Designing a nanobody against a Fido domain-containing protein

The target is a Fido domain-containing protein from Bacillaceae: MELPREYMDDFLVRMTHHSSAIENNTISLPETVSIILHHTVPNKVSLRELYEIDNHRYAMEYLFDPDTLQKDFTMDVLLETHSLLMNRLHHERGKFKTEVNYIKGTDFETTKPNETPLAMKQWLDNINYRVNLATSKEEIVQLVCESHISFERIHPFADGNGRTGRLMKNYLLLKNDLAPLIIEKEEKERYIFFLSTQDVEGFREYAEKKIKKERNRIYSFKANESKLENDFEP

The starting nanobody, numbered sequentially like the target, is: QVQLVESGGGLVQAGGSLRLSCAASRSTFPIYYMGWYRQAPGKQRELVADISRRGWIDYADSVKGRFTIARDNAKNTAYLQMNSLKPEDTAVYYCNAFPFFRLGGDLWGQGTQVTVSS

Backbone model:
Amino acid sequence: MELPREYMDDFLVRMTHHSSAIENNTISLPETVSIILHHTVPNKVSLRELYEIDNHRYAMEYLFDPDTLQKDFTMDVLLETHSLLMNRLHHERGKFKTEVNYIKGTDFETTKPNETPLAMKQWLDNINYRVNLATSKEEIVQLVCESHISFERIHPFADGNGRTGRLMKNYLLLKNDLAPLIIEKEEKERYIFFLSTQDVEGFREYAEKKIKKERNRIYSFKANESKLENDFEP
Amino acid sequence: QVQLVESGGGLVQAGGSLRLSCAASRSTFPIYYMGWYRQAPGKQRELVADISRRGWIDYADSVKGRFTIARDNAKNTAYLQMNSLKPEDTAVYYCNAFPFFRLGGDLWGQGTQVTVSS
């Protein structure tokens, strides 16, 4: 597999692949490149898994568009992201859950459906308040880690919470001039441990190391200019 | 069409100073990072310094304490003050602007020679 020429295409494929694989999508990274960058369908892929990958591209294109990054973080941004991710996959796309839901592998209770709209408003208001107060990169990473854990414990959607939450944390990072955090599928067990134990400090330490590594990856693309635009179509 | 307009560079004696500037003209979207990379003959291009819209700054270890980067967000312009210059700072310095959008990627200046004589 040839590396993408532009960092944004690299980010798109890696984020899509790893976030989907954490949710047990079986499409490989090379197959993800084929679908997203070359618009080709691999052999023997399920329609659901194909939609999961393809939808993730559209959700990222919306969310990381300069206009969306510049505007205020509102509930509409979150709901539209979920709607794009769940297109053709769930009838309640872009809507909070109406029935009690559960997180596989845990026994803690998620927020009840009737309490979810208020919990999400409070979640959003807290993020916006603390972003405005933050004076350092470390404060932003701390806030993002806390907010991601809180989002996953609220579990506001019937389906698609993991992918939505992981995109929203990257929206917050990029909106605040930080490199994205890509949780690789090989790190899934460690990541789930941070969530299940509410280990904000462990997650923050992990995130800071990954963000620094991602920044260095961005720099390496700047050292190796793109030469073949036609190999990677937007 | 965003274009980088850069100035500065030249020949200077060791211990001297130079100031580079770079403006991202006609931008209709945010420029997330602005900064400089440098490339000496036979070496890979390396980060010198960059600065984000929010003021997050990175310096190469070799220039910390000697170089200062600043940014005017209203003008999408960055400035690199280079003090206490050493012969090993000799390189072509390239302005870089990263608007963080999919197609087109980074914007690069044509580069300016900085030569530090002993």

All structures and binding effects here come from computation, with none measured.

Problem: Claim: the R54H+D106N variant is predicted to bind better than the starting nanobody. Agree or disagree?

Solution: Disagree; it is predicted to bind far worse. In the binder's CDR2, R54 hydrogen-bonds to target N176 and the backbone of A134. The shorter histidine loses these bonds, though it adds one to target D177. In CDR3, N106 trades a salt bridge with target K222 for a hydrogen bond to E225. Either substitution could be responsible, and the starting design remains the current lead.

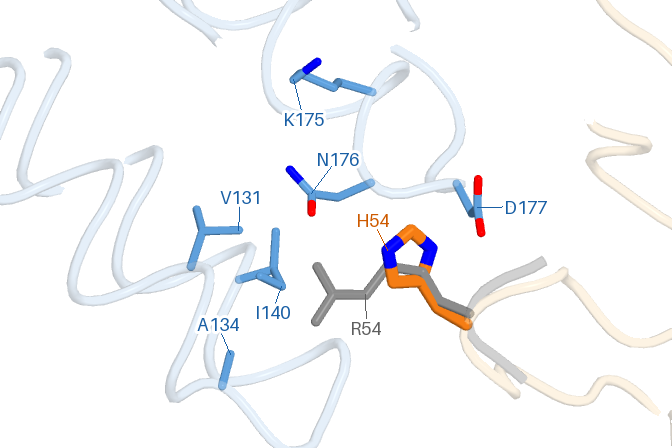
R54H is shown near target A134, N176 and D177, with the old side chain gray, the new one orange and target residues blue. In every panel, a dashed line is a polar contact in that particular model; the text follows the consensus of the predictions, so the two can differ.

Problem: How would you describe the predicted impact of R54K on binding?

Solution: Negligible, most likely, so the current lead stays. Lysine gives up the hydrogen bonds to target A134 and N176 but still rests against N176 and D177. Elsewhere, binder D58 loses its salt bridge to target K137. A long, positive side chain may be enough here without arginine's particular bonds.

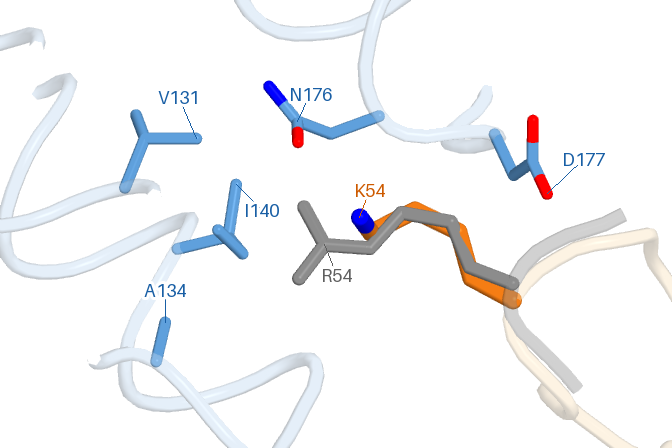
R54K is shown near target A134, N176 and D177.

Problem: Could you tell me whether R53N+F100L tends to improve or spoil predicted binding?

Solution: It tends to spoil it badly, and both substitutions are dropped. Binder R53, in CDR2, forms a salt bridge with target D177 and a hydrogen bond to the K175 backbone. Binder F100, in CDR3, lies against target Y7, L69 and L174. Losing the charge or shrinking the hydrophobic side chain could each be costly, but the variant cannot be placed reliably on the target.

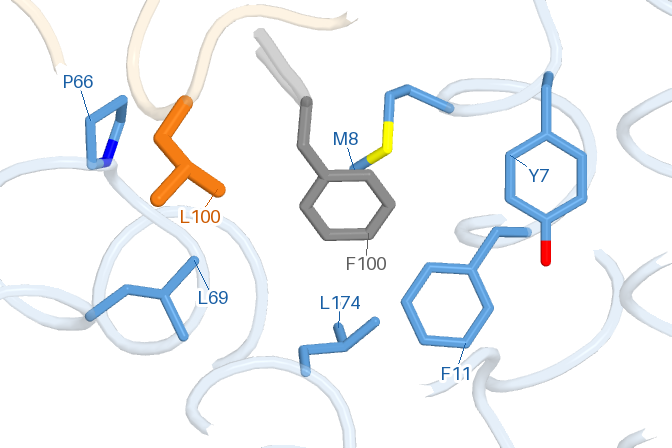
F100L, laid onto the earlier design's pose, is shown near target Y7, L69 and L174.

Problem: Claim: the P99I variant is predicted to bind better than the current lead. Agree or disagree?

Solution: Disagree; it is predicted to bind far worse and is set aside. Binder P99, in CDR3, has no lasting contact with the target, yet replacing it leaves the binding position uncertain. Proline restricts the backbone, so loop shape may be involved, but the contacts offer no explanation.

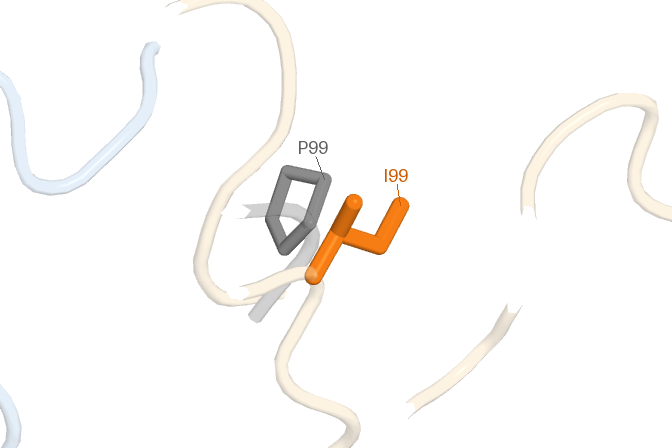
P99I is shown with no target residue close enough to be drawn.

Problem: What impact is D106Q expected to have on binding?

Solution: Negative, most likely, so D106 stays. The binder's salt bridge with target K222 disappears. The longer, neutral glutamine hydrogen-bonds to the backbone of target F221 and K222 and touches E225, while the nanobody shifts position. These new contacts apparently fail to compensate for the changed fit.

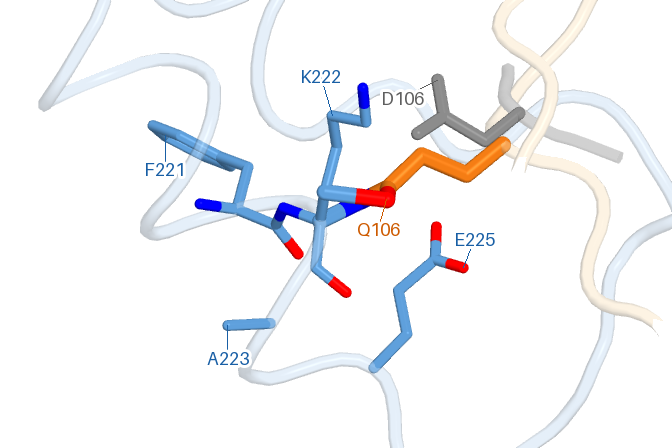
D106Q is shown near target F221, K222 and E225.

Problem: Please let me know whether N96G+F101I improves or spoils predicted binding.

Solution: It spoils it severely, and the current lead stands. Both sites are in the binder's CDR3, where N96 hydrogen-bonds to target K222 and F101 grazes target M8 and P66. Glycine removes the bonding side chain and may loosen the loop, while isoleucine removes an aromatic ring. No dependable complex emerges, and the blame cannot be divided.

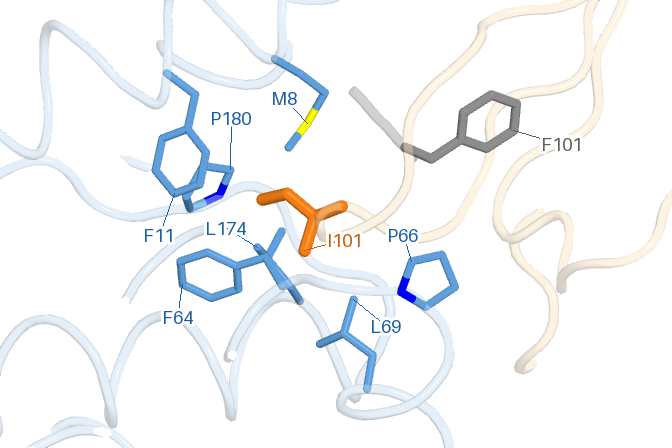
F101I, laid onto the earlier design's pose, is shown near target M8, F11 and P66.

Problem: Claim: L103R+D106N gives a better predicted binder than the current lead. Agree or disagree?

Solution: Disagree; it is predicted to be about equal and is not kept. Binder L103, in CDR3, has no steady partner, whereas arginine reaches target D9 to form a salt bridge. Binder N106 still touches target K222 but loses that salt bridge. The changes may offset each other, or both may matter little here.

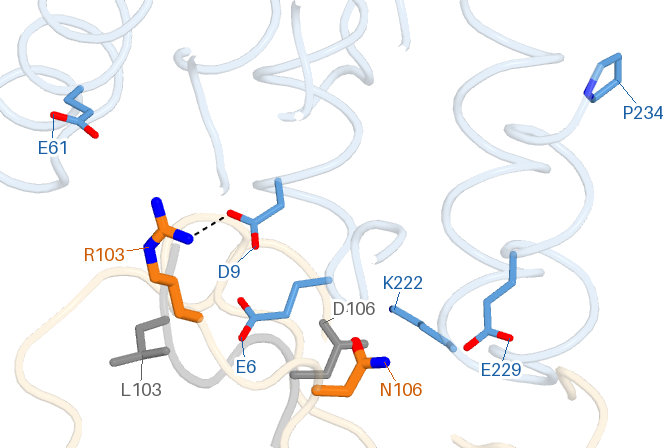
L103R+D106N is shown near target E6, D9, E61 and K222.

Problem: How would you describe the computed effect of F101K on binding?

Solution: Negligible, most likely, and F101 stays. Lysine rests against target P66, which the phenylalanine only brushes. Elsewhere, binder Q44 gains a hydrogen bond to target N224, and binder R102 meets target M8. Tolerance of so different a side chain suggests that the ring contributes little in this pose.

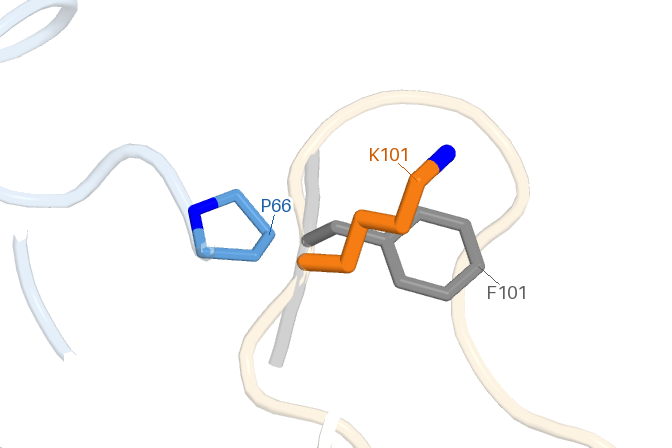
F101K is shown beside target P66.

Problem: I would like to know whether R54N+R102K tends to improve or spoil predicted binding.

Solution: It tends to spoil it greatly, so neither substitution is kept. Binder N54 holds on to target D177 but loses A134 and N176, and the pose moves. In CDR3, binder K102 skims target P66, where arginine has no steady contact. As with histidine, a shorter, less positive residue at 54 accompanies a large loss, though again a second substitution clouds the cause.

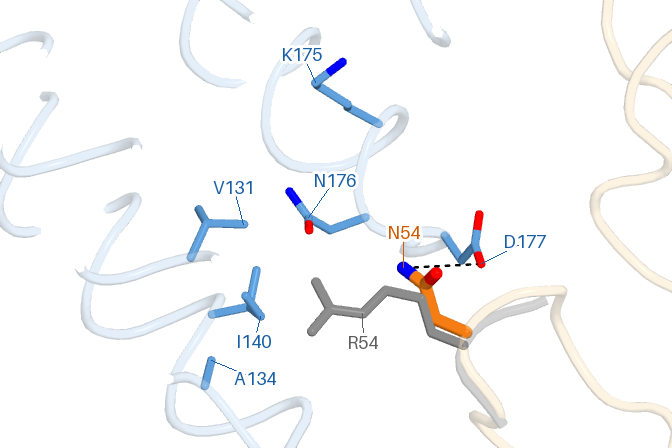
R54N is shown near target A134, N176 and D177.

Problem: Claim: the R53Q+R102E variant is predicted to outperform the current lead. Agree or disagree?

Solution: Disagree; it is predicted to bind far worse, with no trustworthy pose, and is discarded. Glutamine at binder position 53 cannot form the salt bridge to target D177. Binder R102 has no steady contact to lose, but reversing its charge near target D9 and E61 could add repulsion. Both variants lacking R53 fare badly, which suggests its importance without isolating it.

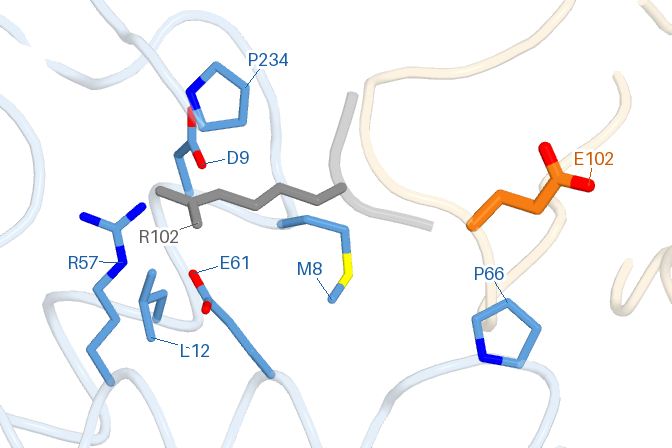
R102E, laid onto the earlier design's pose, is shown near target M8, D9, E61 and P66.

Problem: What is the predicted impact of Y32F+P99I on binding?

Solution: Positive, most likely, and this variant becomes the current lead. In the binder's CDR1, F32 lacks tyrosine's hydroxyl but lies against target L69 just as before. Binder I99, like the proline, has no lasting target contact. The contacts do not explain the gain. Since P99I alone fares so poorly, its effect seems to depend on the surrounding sequence.

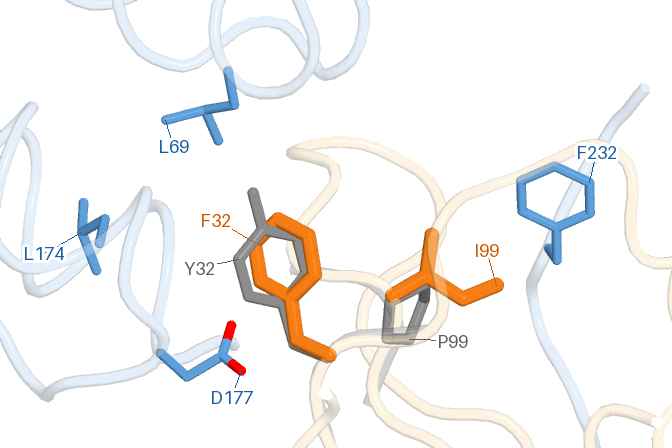
Y32F+P99I is shown near target L69, L174 and D177.

Problem: Could you say whether D106N tends to improve or spoil predicted binding?

Solution: It tends to improve it, and N106 joins the current lead. In the preceding design, binder D106 pairs with target K222 but also sits near the like-charged E225. Asparagine gives up the salt bridge, stays against K222 and hydrogen-bonds to E225. The pose shifts, bringing binder F32 onto target L174 and D177, and binder F101 onto target M60.

Relief of repulsion is a plausible reason, but an incomplete one. Glutamine is also neutral and fares worse, perhaps because it is longer, and the earlier pairs containing D106N bring no gain. Size and sequence background probably both matter.

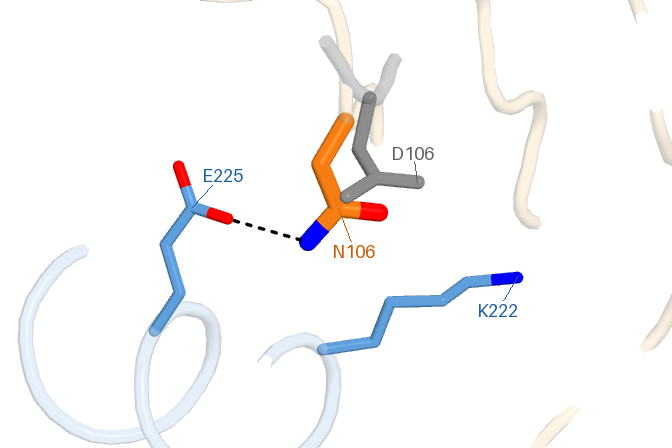
D106N is shown beside target K222 and E225.

Problem: Claim: F29Y+D50S makes a better predicted binder than the current lead. Agree or disagree?

Solution: Disagree; it is predicted to bind far worse, and the current lead is unchanged. Binder F29, in CDR1, rests on target P66, and binder D50, in CDR2, hydrogen-bonds to target Y219. The added hydroxyl may fit poorly, or serine may be too short to reach Y219. The modelled complex is too uncertain to tell.

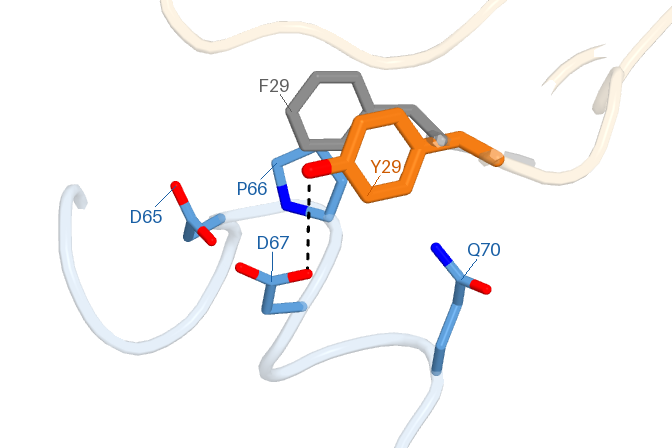
F29Y is shown near target D65, P66, D67 and Q70.

Problem: How would you describe the expected impact of F32Y+R54K on binding?

Solution: Positive, most likely, and both substitutions are kept. The restored binder Y32 loses phenylalanine's contacts with target L174 and D177. Binder K54 keeps the hydrogen bonds to target N176 and D177 but loses the one to A134. Binder D50 gains a salt bridge to target K222, binder Y37 meets target A223, and binder Y33 rests on D177 instead of bonding to its backbone. Binder F29 and P30 leave target P66 and Q70. The gain may come from this wider rearrangement, and neither substitution can take sole credit.

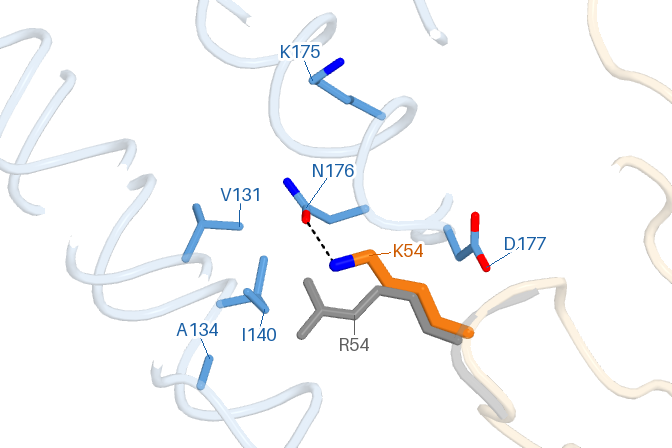
R54K is shown near target A134, N176 and D177.

This design is the best overall. It differs from the start by R54K+P99I+D106N and is predicted to bind far better, with a confidently modelled interface. Its sequence is: QVQLVESGGGLVQAGGSLRLSCAASRSTFPIYYMGWYRQAPGKQRELVADISRKGWIDYADSVKGRFTIARDNAKNTAYLQMNSLKPEDTAVYYCNAFIFFRLGGNLWGQGTQVTVSS

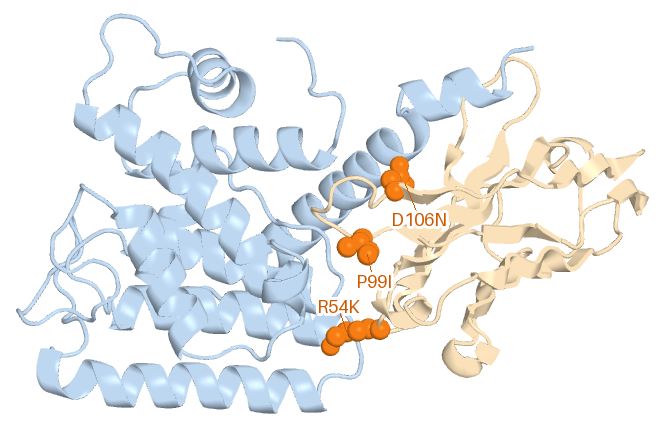
The final complex is shown with the target pale blue, the binder pale orange and the side chains that differ from the start as orange spheres.

What does this target want from a binder? Around target N176 and D177, the predictions favor a CDR2 with hydrogen-bonding S52, positively charged R53 and a long lysine or arginine at 54. Binder W56 covers target T135 to K137 alongside them.

On the target helix carrying R215, Y219 and K222, the favored design places acidic D50 and D58, supported by Y37, L47 and N96. At binder position 106, between target K222 and E225, it uses short, neutral asparagine. In CDR3, aromatic F100 and F101 cover a largely hydrophobic patch including target Y7, M8, F11, M60, F64 and L174, while I99 rests on target P66.

The predictions argue against glutamine at binder position 106 and against P99I on its own. With less certainty, because these were tested only in pairs, they disfavor removing the charge at 53, shortening 54, or shrinking D50, N96 or F100. They also favor judging substitutions in context, since all three in the final design bring no gain when first tried.